# Substitutions in a minibinder against an AB hydrolase-1 domain-containing protein

The target is an AB hydrolase-1 domain-containing protein from Gammaproteobacteria.

Target sequence: MSDHVILLHGLWMRGFALAMLHRRLAEAGFQVDRFDYLSVAATQQRILDKLQARMLALGADGEPVHLVGHSLGGLLALRACVGAELPSGRVVCLGSPLKGSAAARNFSAWGRGGEVLLGHNRELLEQGFERWTGAREVGVIAGCTPLGLGAVLGHLDGQHDGTVAVEETRLAGLTAHCVVEANHTGLLFSADVARRAGLFLRDGHFPVE

Starting binder sequence: NEVDPDLMDELAELMKELGEADDRDDNDEEVAVVEEIIEVLRKLIRTTSNRAFRLMFIMALEDMEEELEENRARQ

Modelled complex:
Amino acid sequence: MSDHVILLHGLWMRGFALAMLHRRLAEAGFQVDRFDYLSVAATQQRILDKLQARMLALGADGEPVHLVGHSLGGLLALRACVGAELPSGRVVCLGSPLKGSAAARNFSAWGRGGEVLLGHNRELLEQGFERWTGAREVGVIAGCTPLGLGAVLGHLDGQHDGTVAVEETRLAGLTAHCVVEANHTGLLFSADVARRAGLFLRDGHFPVE
Amino acid sequence: NEVDPDLMDELAELMKELGEADDRDDNDEEVAVVEEIIEVLRKLIRTTSNRAFRLMFIMALEDMEEELEENRARQ
Repeated sequence: MSDHVILLHGLWMRGFALAMLHRRLAEAGFQVDRFDYLSVAATQQRILDKLQARMLALGADGEPVHLVGHSLGGLLALRACVGAELPSGRVVCLGSPLKGSAAARNFSAWGRGGEVLLGHNRELLEQGFERWTGAREVGVIAGCTPLGLGAVLGHLDGQHDGTVAVEETRLAGLTAHCVVEANHTGLLFSADVARRAGLFLRDGHFPVE
Repeated sequence: NEVDPDLMDELAELMKELGEADDRDDNDEEVAVVEEIIEVLRKLIRTTSNRAFRLMFIMALEDMEEELEENRARQ
């Protein structure tokens, strides 16, 4: 038995960044697919339609289809799972600003350049969700190493991964939340993150501190 | 404002064209538009003094260069 996992990258993401996470989850026994999408140029509806179609195709025989999304990818994963009849599965979000991103709001406030670079998903990045009400269990892994674009993109309160504050990754209705020593991009390269994600996808739990 | 507004307008229009090509699954047009985006991003990197925007343009350039390689492999 091998559950399917779809990986979603974030804004302006390099494909190499997902390659390590892909390999580690495959080694943990998952059938892993990377979902390429245009994070700025494509409409959100186009992205969601393609993702839902991929989930339906992979889960056609009733096998679970899990999602692991980094940053914007976690937000899109959750939005795709609302209100549609989809295969069963869990979601892991890596450093995703599920409550909305102060960095995104600050970047957008700098003018047209910010709006253009955030693209069609700007509203989702700025606002996030009020709460999670979907059927899928959702686990969140947040980073707490404060190295990244945060100092350049504006104020981040409390612990953060350099781009997203830990508090921005918390949302009512989540199944589990943990914090690890990684910066925003480093979440994708961490063996500990890959291991924790795999455990949550299988069991619905993260290891106790 | 530390970003050339004419280059930003050009980038915005090219992003719109890329989205339209993607909607049509038109790989040949995607290649052509991505090539133009790369040239505009290079100009933005050379002419932008604001460090946050320069870093974002560099990230965008790397992403578009990878997109170009993948799209060419599909032609």

All structures and statements about binding here come from computer predictions of the interface, not from measurement.

1. With Asp9Glu and Asp23Glu in the binder's first helix, predicted affinity rises. Glu9 preserves the salt bridge to target Arg112, while Glu23 rests against target Arg46 instead of forming Asp23's salt bridge. Longer acidic side chains may fit these arginines better, though their contributions cannot be separated. This variant becomes the baseline.

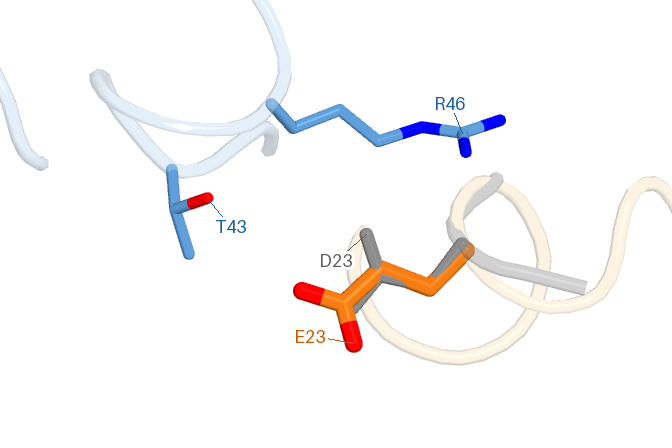
Asp23Glu beside target Thr43 and Arg46, with the old side chain in gray, the new one in orange and target residues in blue. Here and below, any dashes link polar atoms that lie close in one sampled model; the discussion ignores those that don't recur across predictions.

2. The variant carrying Glu9Tyr, Leu18Ala and Ala52Leu is expected to be a much weaker binder. It cannot be placed reliably on the target, so its contacts are unknown. Losing Glu9's salt bridge, shortening Leu18 beside target Leu38 and Ala41, or enlarging Ala52 beside target Trp110 could each contribute.

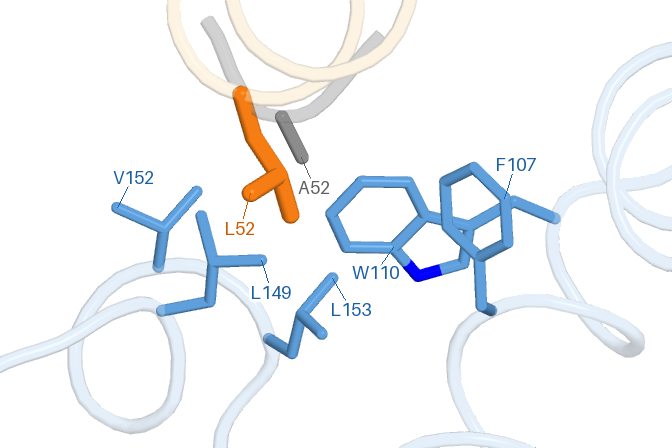
Ala52Leu, overlaid on the baseline pose, with target Phe107, Trp110, Leu149, Val152 and Leu153.

3. Leu55Met, Ala60Leu and Glu70Lys, all in the third helix, leave predicted binding essentially unchanged. Met55 retains target Leu149 but loses Val152, and Leu60 still meets target Trp12. Lys70 trades a salt bridge with target Arg14 for one with Asp36, previously a like-charged neighbor. Binder Met15 and Met64 lose Trp12, so gains and losses may cancel. The baseline stays.

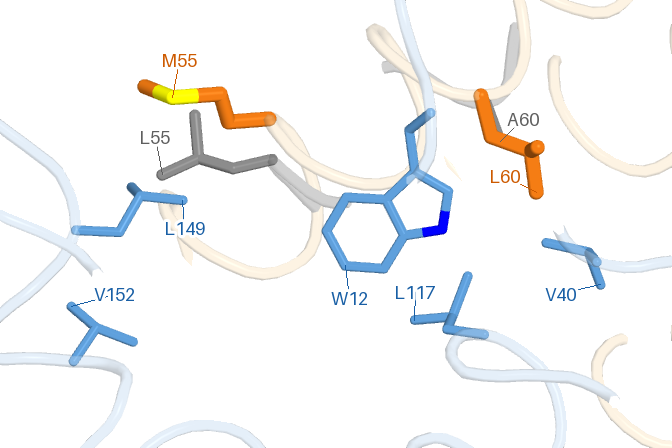
Leu55Met and Ala60Leu with target Trp12, Val40, Leu117, Leu149 and Val152.

4. Computed binding goes down with Ala60Met, Glu67Val and Glu70His. Met60 reaches past target Trp12 to Leu117, and Val67 meets target Leu38, but both glutamates' salt bridges to target Arg14 disappear and His70 finds no stable partner. Binder Met15 and Met64 again lose Trp12. The added nonpolar contact apparently fails to offset these losses.

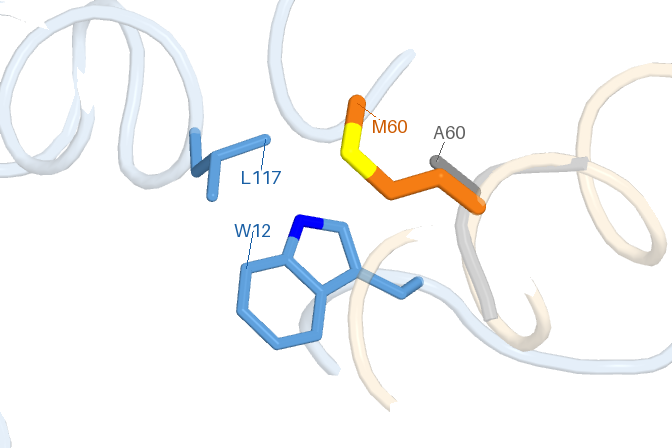
Ala60Met with target Trp12 and Leu117.

5. Met8Ile, Asp63Asn and Glu67Gln together give a higher predicted affinity. Ile8, in the first helix, adds target Arg112 to the existing contacts with Gly113 and Val116. Both new amides give up salt bridges to target Arg14: Gln67 hydrogen-bonds to it instead, and Asn63 hydrogen-bonds to the backbone of target Trp12 and Met13. An amide can donate hydrogen bonds as well as accept them, which may suit this loop. All three substitutions enter the baseline.

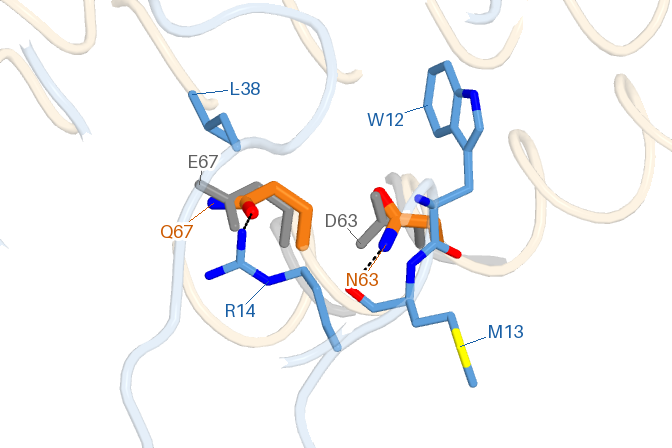
Asp63Asn and Glu67Gln with target Trp12, Met13, Arg14 and Leu38.

6. After Glu9Gln and Leu55Arg, predicted binding is about the same. Neutral Gln9 only grazes target Arg112, and Arg55 keeps target Leu149 while losing Val152. The salt bridge at binder position 9 therefore seems dispensable, and arginine's long hydrocarbon stem may partly stand in for leucine. Neither substitution is kept.

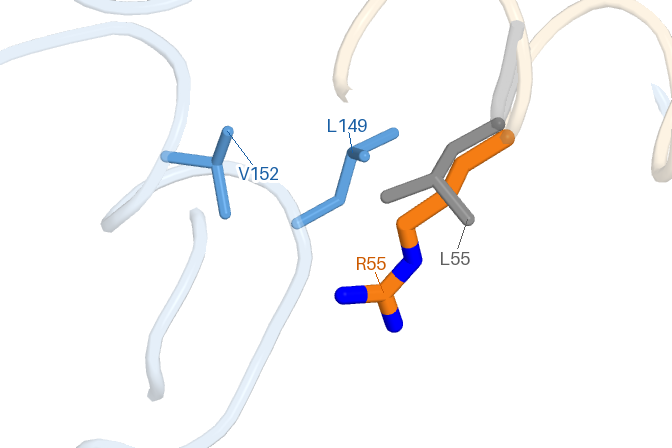
Leu55Arg with target Leu149 and Val152.

7. Predicted binding is improved by Met15Leu and Met64Gln. Leu15 keeps target Trp12 and Val40 but no longer reaches Ala41, and Gln64 lies against Trp12 as methionine did. No new contact explains the gain, although the less flexible leucine may fit this nonpolar patch well. Both join the baseline.

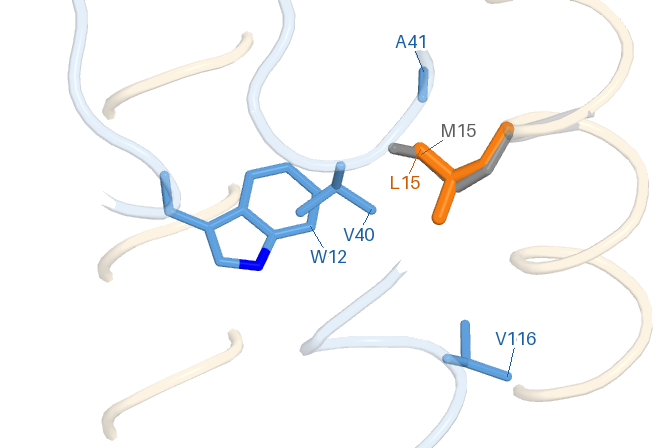
Met15Leu with target Trp12, Val40, Ala41 and Val116.

8. Ala52Arg with Phe57Ala produces little change in predicted affinity. Position 52 leaves target Trp110 for Val152 and Leu153, with arginine hydrogen-bonding to the Val152 backbone. Ala57 is almost out of reach of target Leu117, binder Phe53 loses target Phe107 and Gly114, and binder Leu55 loses target Leu149. The new contacts may compensate for the lost packing. The baseline is retained.

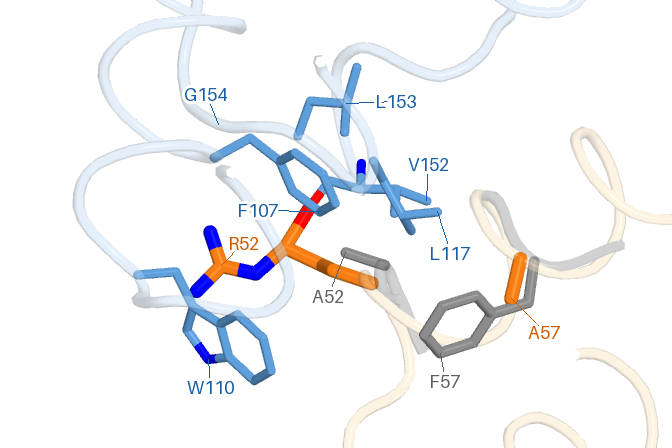
Ala52Arg and Phe57Ala with target Phe107, Trp110, Leu117, Val152, Leu153 and Gly154.

9. Computed binding holds roughly steady with Arg51Gly and Glu66Leu. Glycine gives up Arg51's contact with target Val152, while Leu66 remains against target Arg14 but loses Phe16. Neither lost contact appears essential, and the baseline stands.

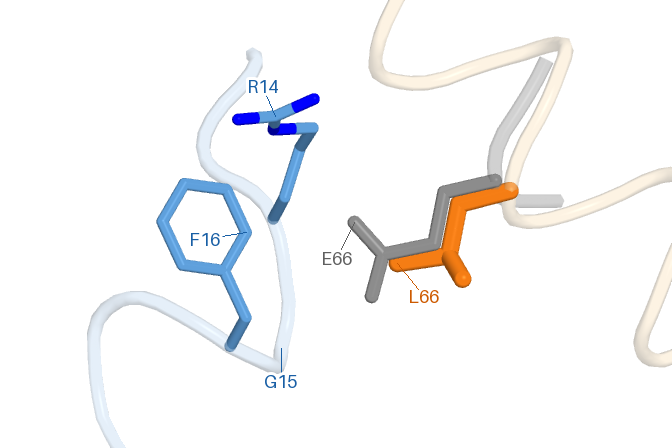
Glu66Leu with target Arg14, Gly15 and Phe16.

10. Leu15His and Arg51Tyr make a variant that is expected to be a weaker binder. His15 keeps target Val40 but exchanges Trp12 for Val116, and Tyr51 loses target Val152. Because glycine loses that same contact at little apparent cost, the polar histidine in a nonpolar patch is a plausible cause, though a ring at position 51 may also be unfavorable.

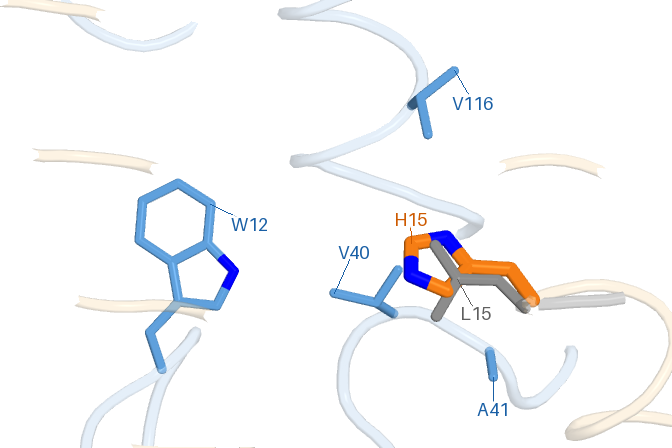
Leu15His with target Trp12, Val40, Ala41 and Val116.

11. With Asp22Phe and Asn63Gln, predicted affinity stays about level. Phe22 lies against target Arg14 and Leu38, giving up aspartate's salt bridge and backbone hydrogen bond to target Arg46. Binder Asp25 also loses its bridge, but binder Glu23 now pairs with target Arg46 and Lys50, perhaps compensating. Gln63 touches target Trp12 and Met13 without the backbone hydrogen bonds. The variant is not adopted.

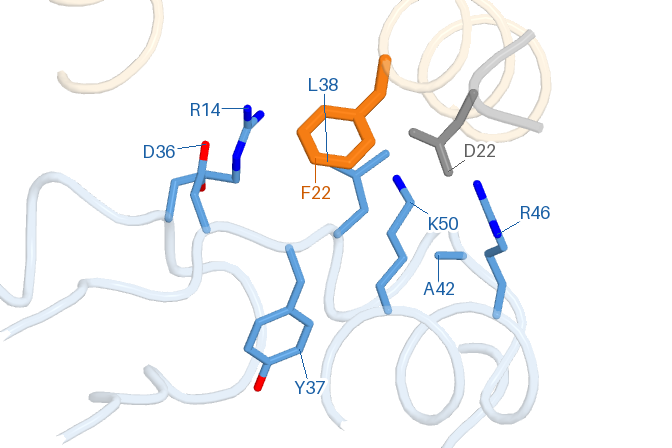
Asp22Phe with target Arg14, Asp36, Tyr37, Leu38, Ala42, Arg46 and Lys50.

12. Predicted affinity falls with Gly19Met and Glu70Trp. In the first helix, Met19 contacts target Ala41 and Thr43, where glycine only brushed Ala41. Trp70 gives up the salt bridge to target Arg14 and makes only marginal contact with Asp36. Either crowding at position 19 or the unreplaced salt bridge could be responsible.

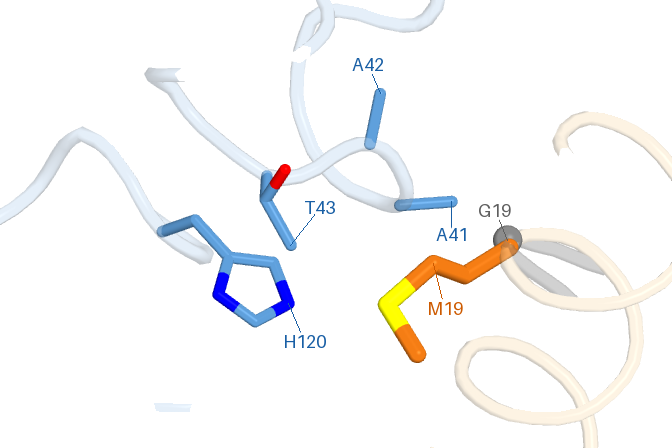
Gly19Met with target Ala41, Ala42, Thr43 and His120.

13. For Arg51His combined with Ala60Met, predicted binding is sharply reduced. His51 loses target Val152, and Met60 again spans target Trp12 and Leu117. Meanwhile, binder Ala52 loses target Trp110, and binder Phe53 loses target Gly113 and Gly114. Phe53 also loses Gly114 in variant 4, suggesting that Met60 disturbs the seating of the third helix, although neither variant isolates it.

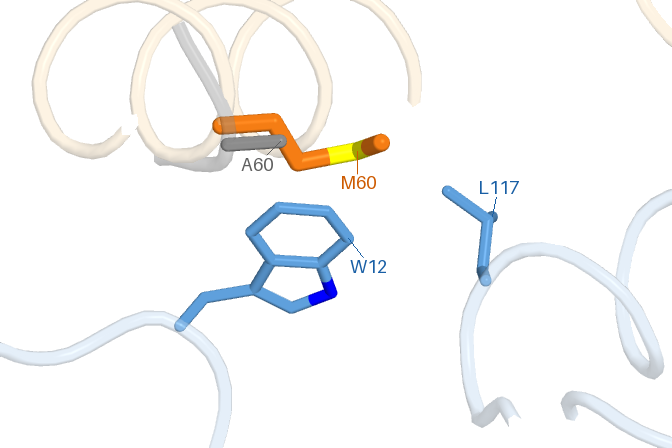
Ala60Met with target Trp12 and Leu117.

14. Asn63Asp and Glu66Gln leave computed binding much as it is. Asp63 still touches target Trp12 but loses Arg14 and the backbone hydrogen bonds, while Gln66 keeps target Arg14 and loses Phe16. Together with variant 11, this suggests that Asn63's hydrogen bonds are not enough to explain the gain in variant 5. The baseline is unaltered.

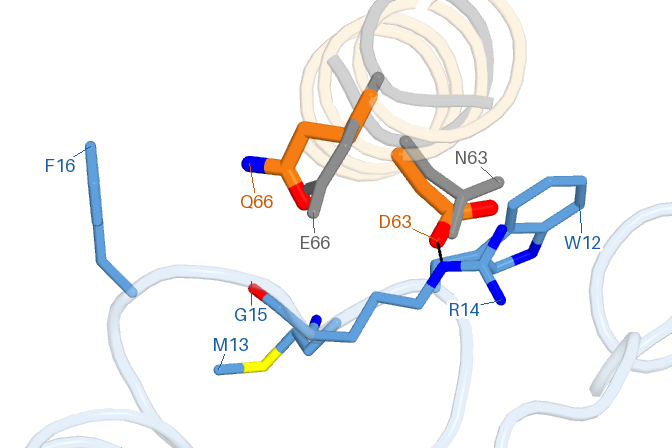
Asn63Asp and Glu66Gln with target Trp12, Met13, Arg14, Gly15 and Phe16.

15. Predicted affinity is lower with Leu18Ile and Glu66Thr. Ile18 hardly reaches target Leu38 and Ala41, and Thr66 keeps target Phe16 but loses Arg14. Binder Asp25 loses its salt bridge to target Arg46, and binder Asn63 its hydrogen bond to target Met13. Both new residues branch close to the backbone, which may limit their reach and suit a helix less well.

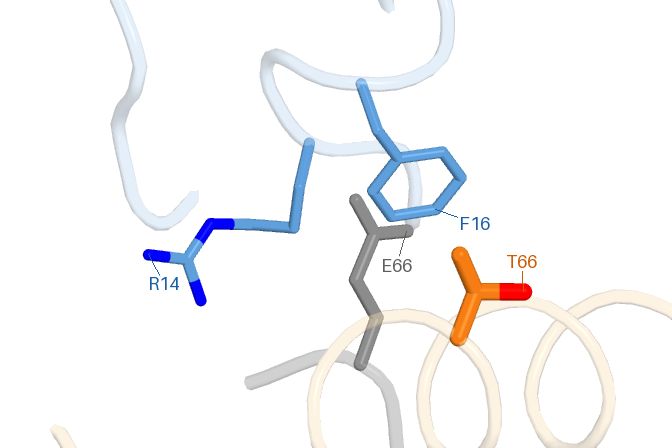
Glu66Thr with target Arg14 and Phe16.

16. Gly19Val and Asn50Phe bring a large drop in computed binding. Val19 presses against target Ala41, and Phe50, in the loop before the third helix, meets target Trp110; the original residues scarcely reached either. However, binder Leu18 loses Ala41, while target Arg46 loses its backbone hydrogen bond with binder Asp22 and its salt bridge with Asp25, gaining a bridge to Glu23. Bulk at position 19 may shift the first helix, though Phe50 could share the responsibility.

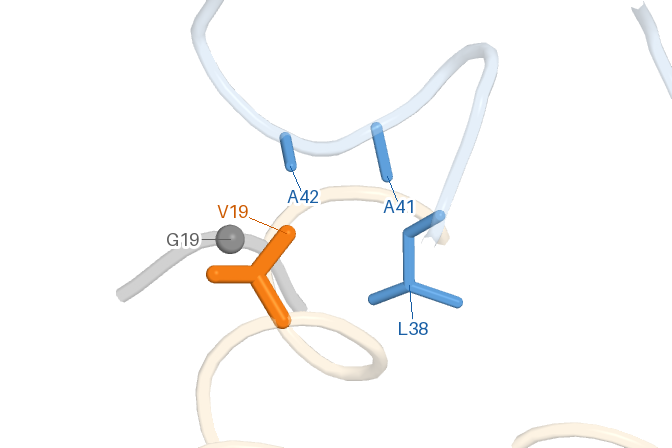
Gly19Val with target Leu38, Ala41 and Ala42.

17. Predicted binding is reduced with Leu18Tyr, Asp25Glu and Met56Glu. Tyr18 retains target Leu38 and Ala41, but Glu25, in the loop after the first helix, loses the salt bridge to target Arg46. Glu56 keeps target Phe107 and exchanges Leu117 for Leu149, while binder Leu55 loses target Val152. Placing a charge among nonpolar residues is probably costly, though its effect is not isolated.

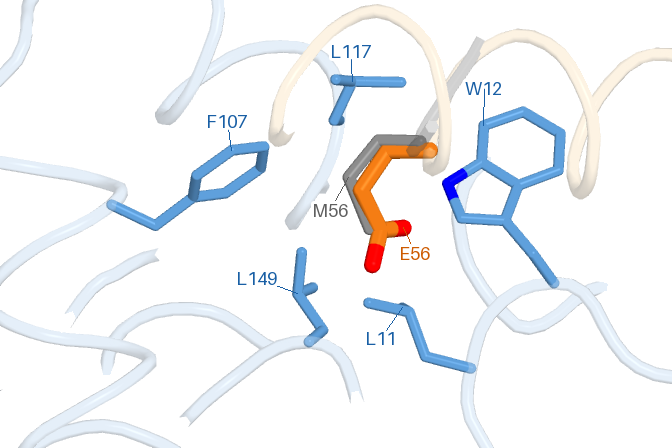
Met56Glu with target Leu11, Trp12, Phe107, Leu117 and Leu149.

The best design overall is variant 7, which carries Met8Ile, Asp9Glu, Met15Leu, Asp23Glu, Asp63Asn, Met64Gln and Glu67Gln. Its interface is modelled with confidence, and it is expected to be a much stronger binder than the starting design.

Final binder sequence: NEVDPDLIEELAELLKELGEADERDDNDEEVAVVEEIIEVLRKLIRTTSNRAFRLMFIMALENQEEQLEENRARQ

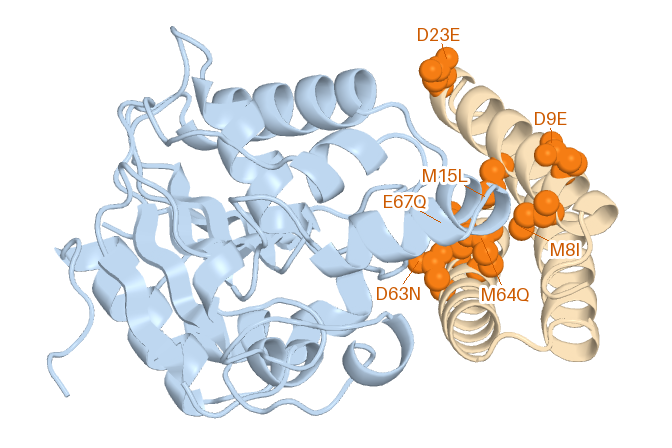
The final complex, with the target in pale blue, the binder in pale orange and side chains that differ from the start as orange spheres.

Against this target, the predictions favor a nonpolar core with polar edges, although each preference is inferred from combined substitutions or modelled contacts. In the binder's first helix, aliphatic Ile8, Leu11 and Ala12 cover target Val116, Leu15 meets target Trp12 and Val40, and Leu18 fits target Leu38 and Ala41. In the third helix, aromatic Phe53 and nonpolar Met56 cover the target surface around Phe107 and Leu117, while a small Ala60 sits against target Trp12.

At the edges, the predictions favor acidic residues among binder positions 22, 23 and 25 facing target Arg46, and amides at 63, 64 and 67 along the target loop from Trp12 to Arg14. Binder position 70 seems to need a charge that can pair with target Arg14 or Asp36. Positions 9, 22, 55 and 63 each tolerate some variation.

The changes to avoid are those seen only in variants with lower predicted affinity, notably replacing binder Leu18, enlarging Gly19, and placing histidine at 15, glutamate at 56, methionine at 60 or a ring at 50, 51 or 70. A bulkier side chain that gains a contact often accompanies the loss of others nearby, so the predictions favor modest changes that keep both helices seated.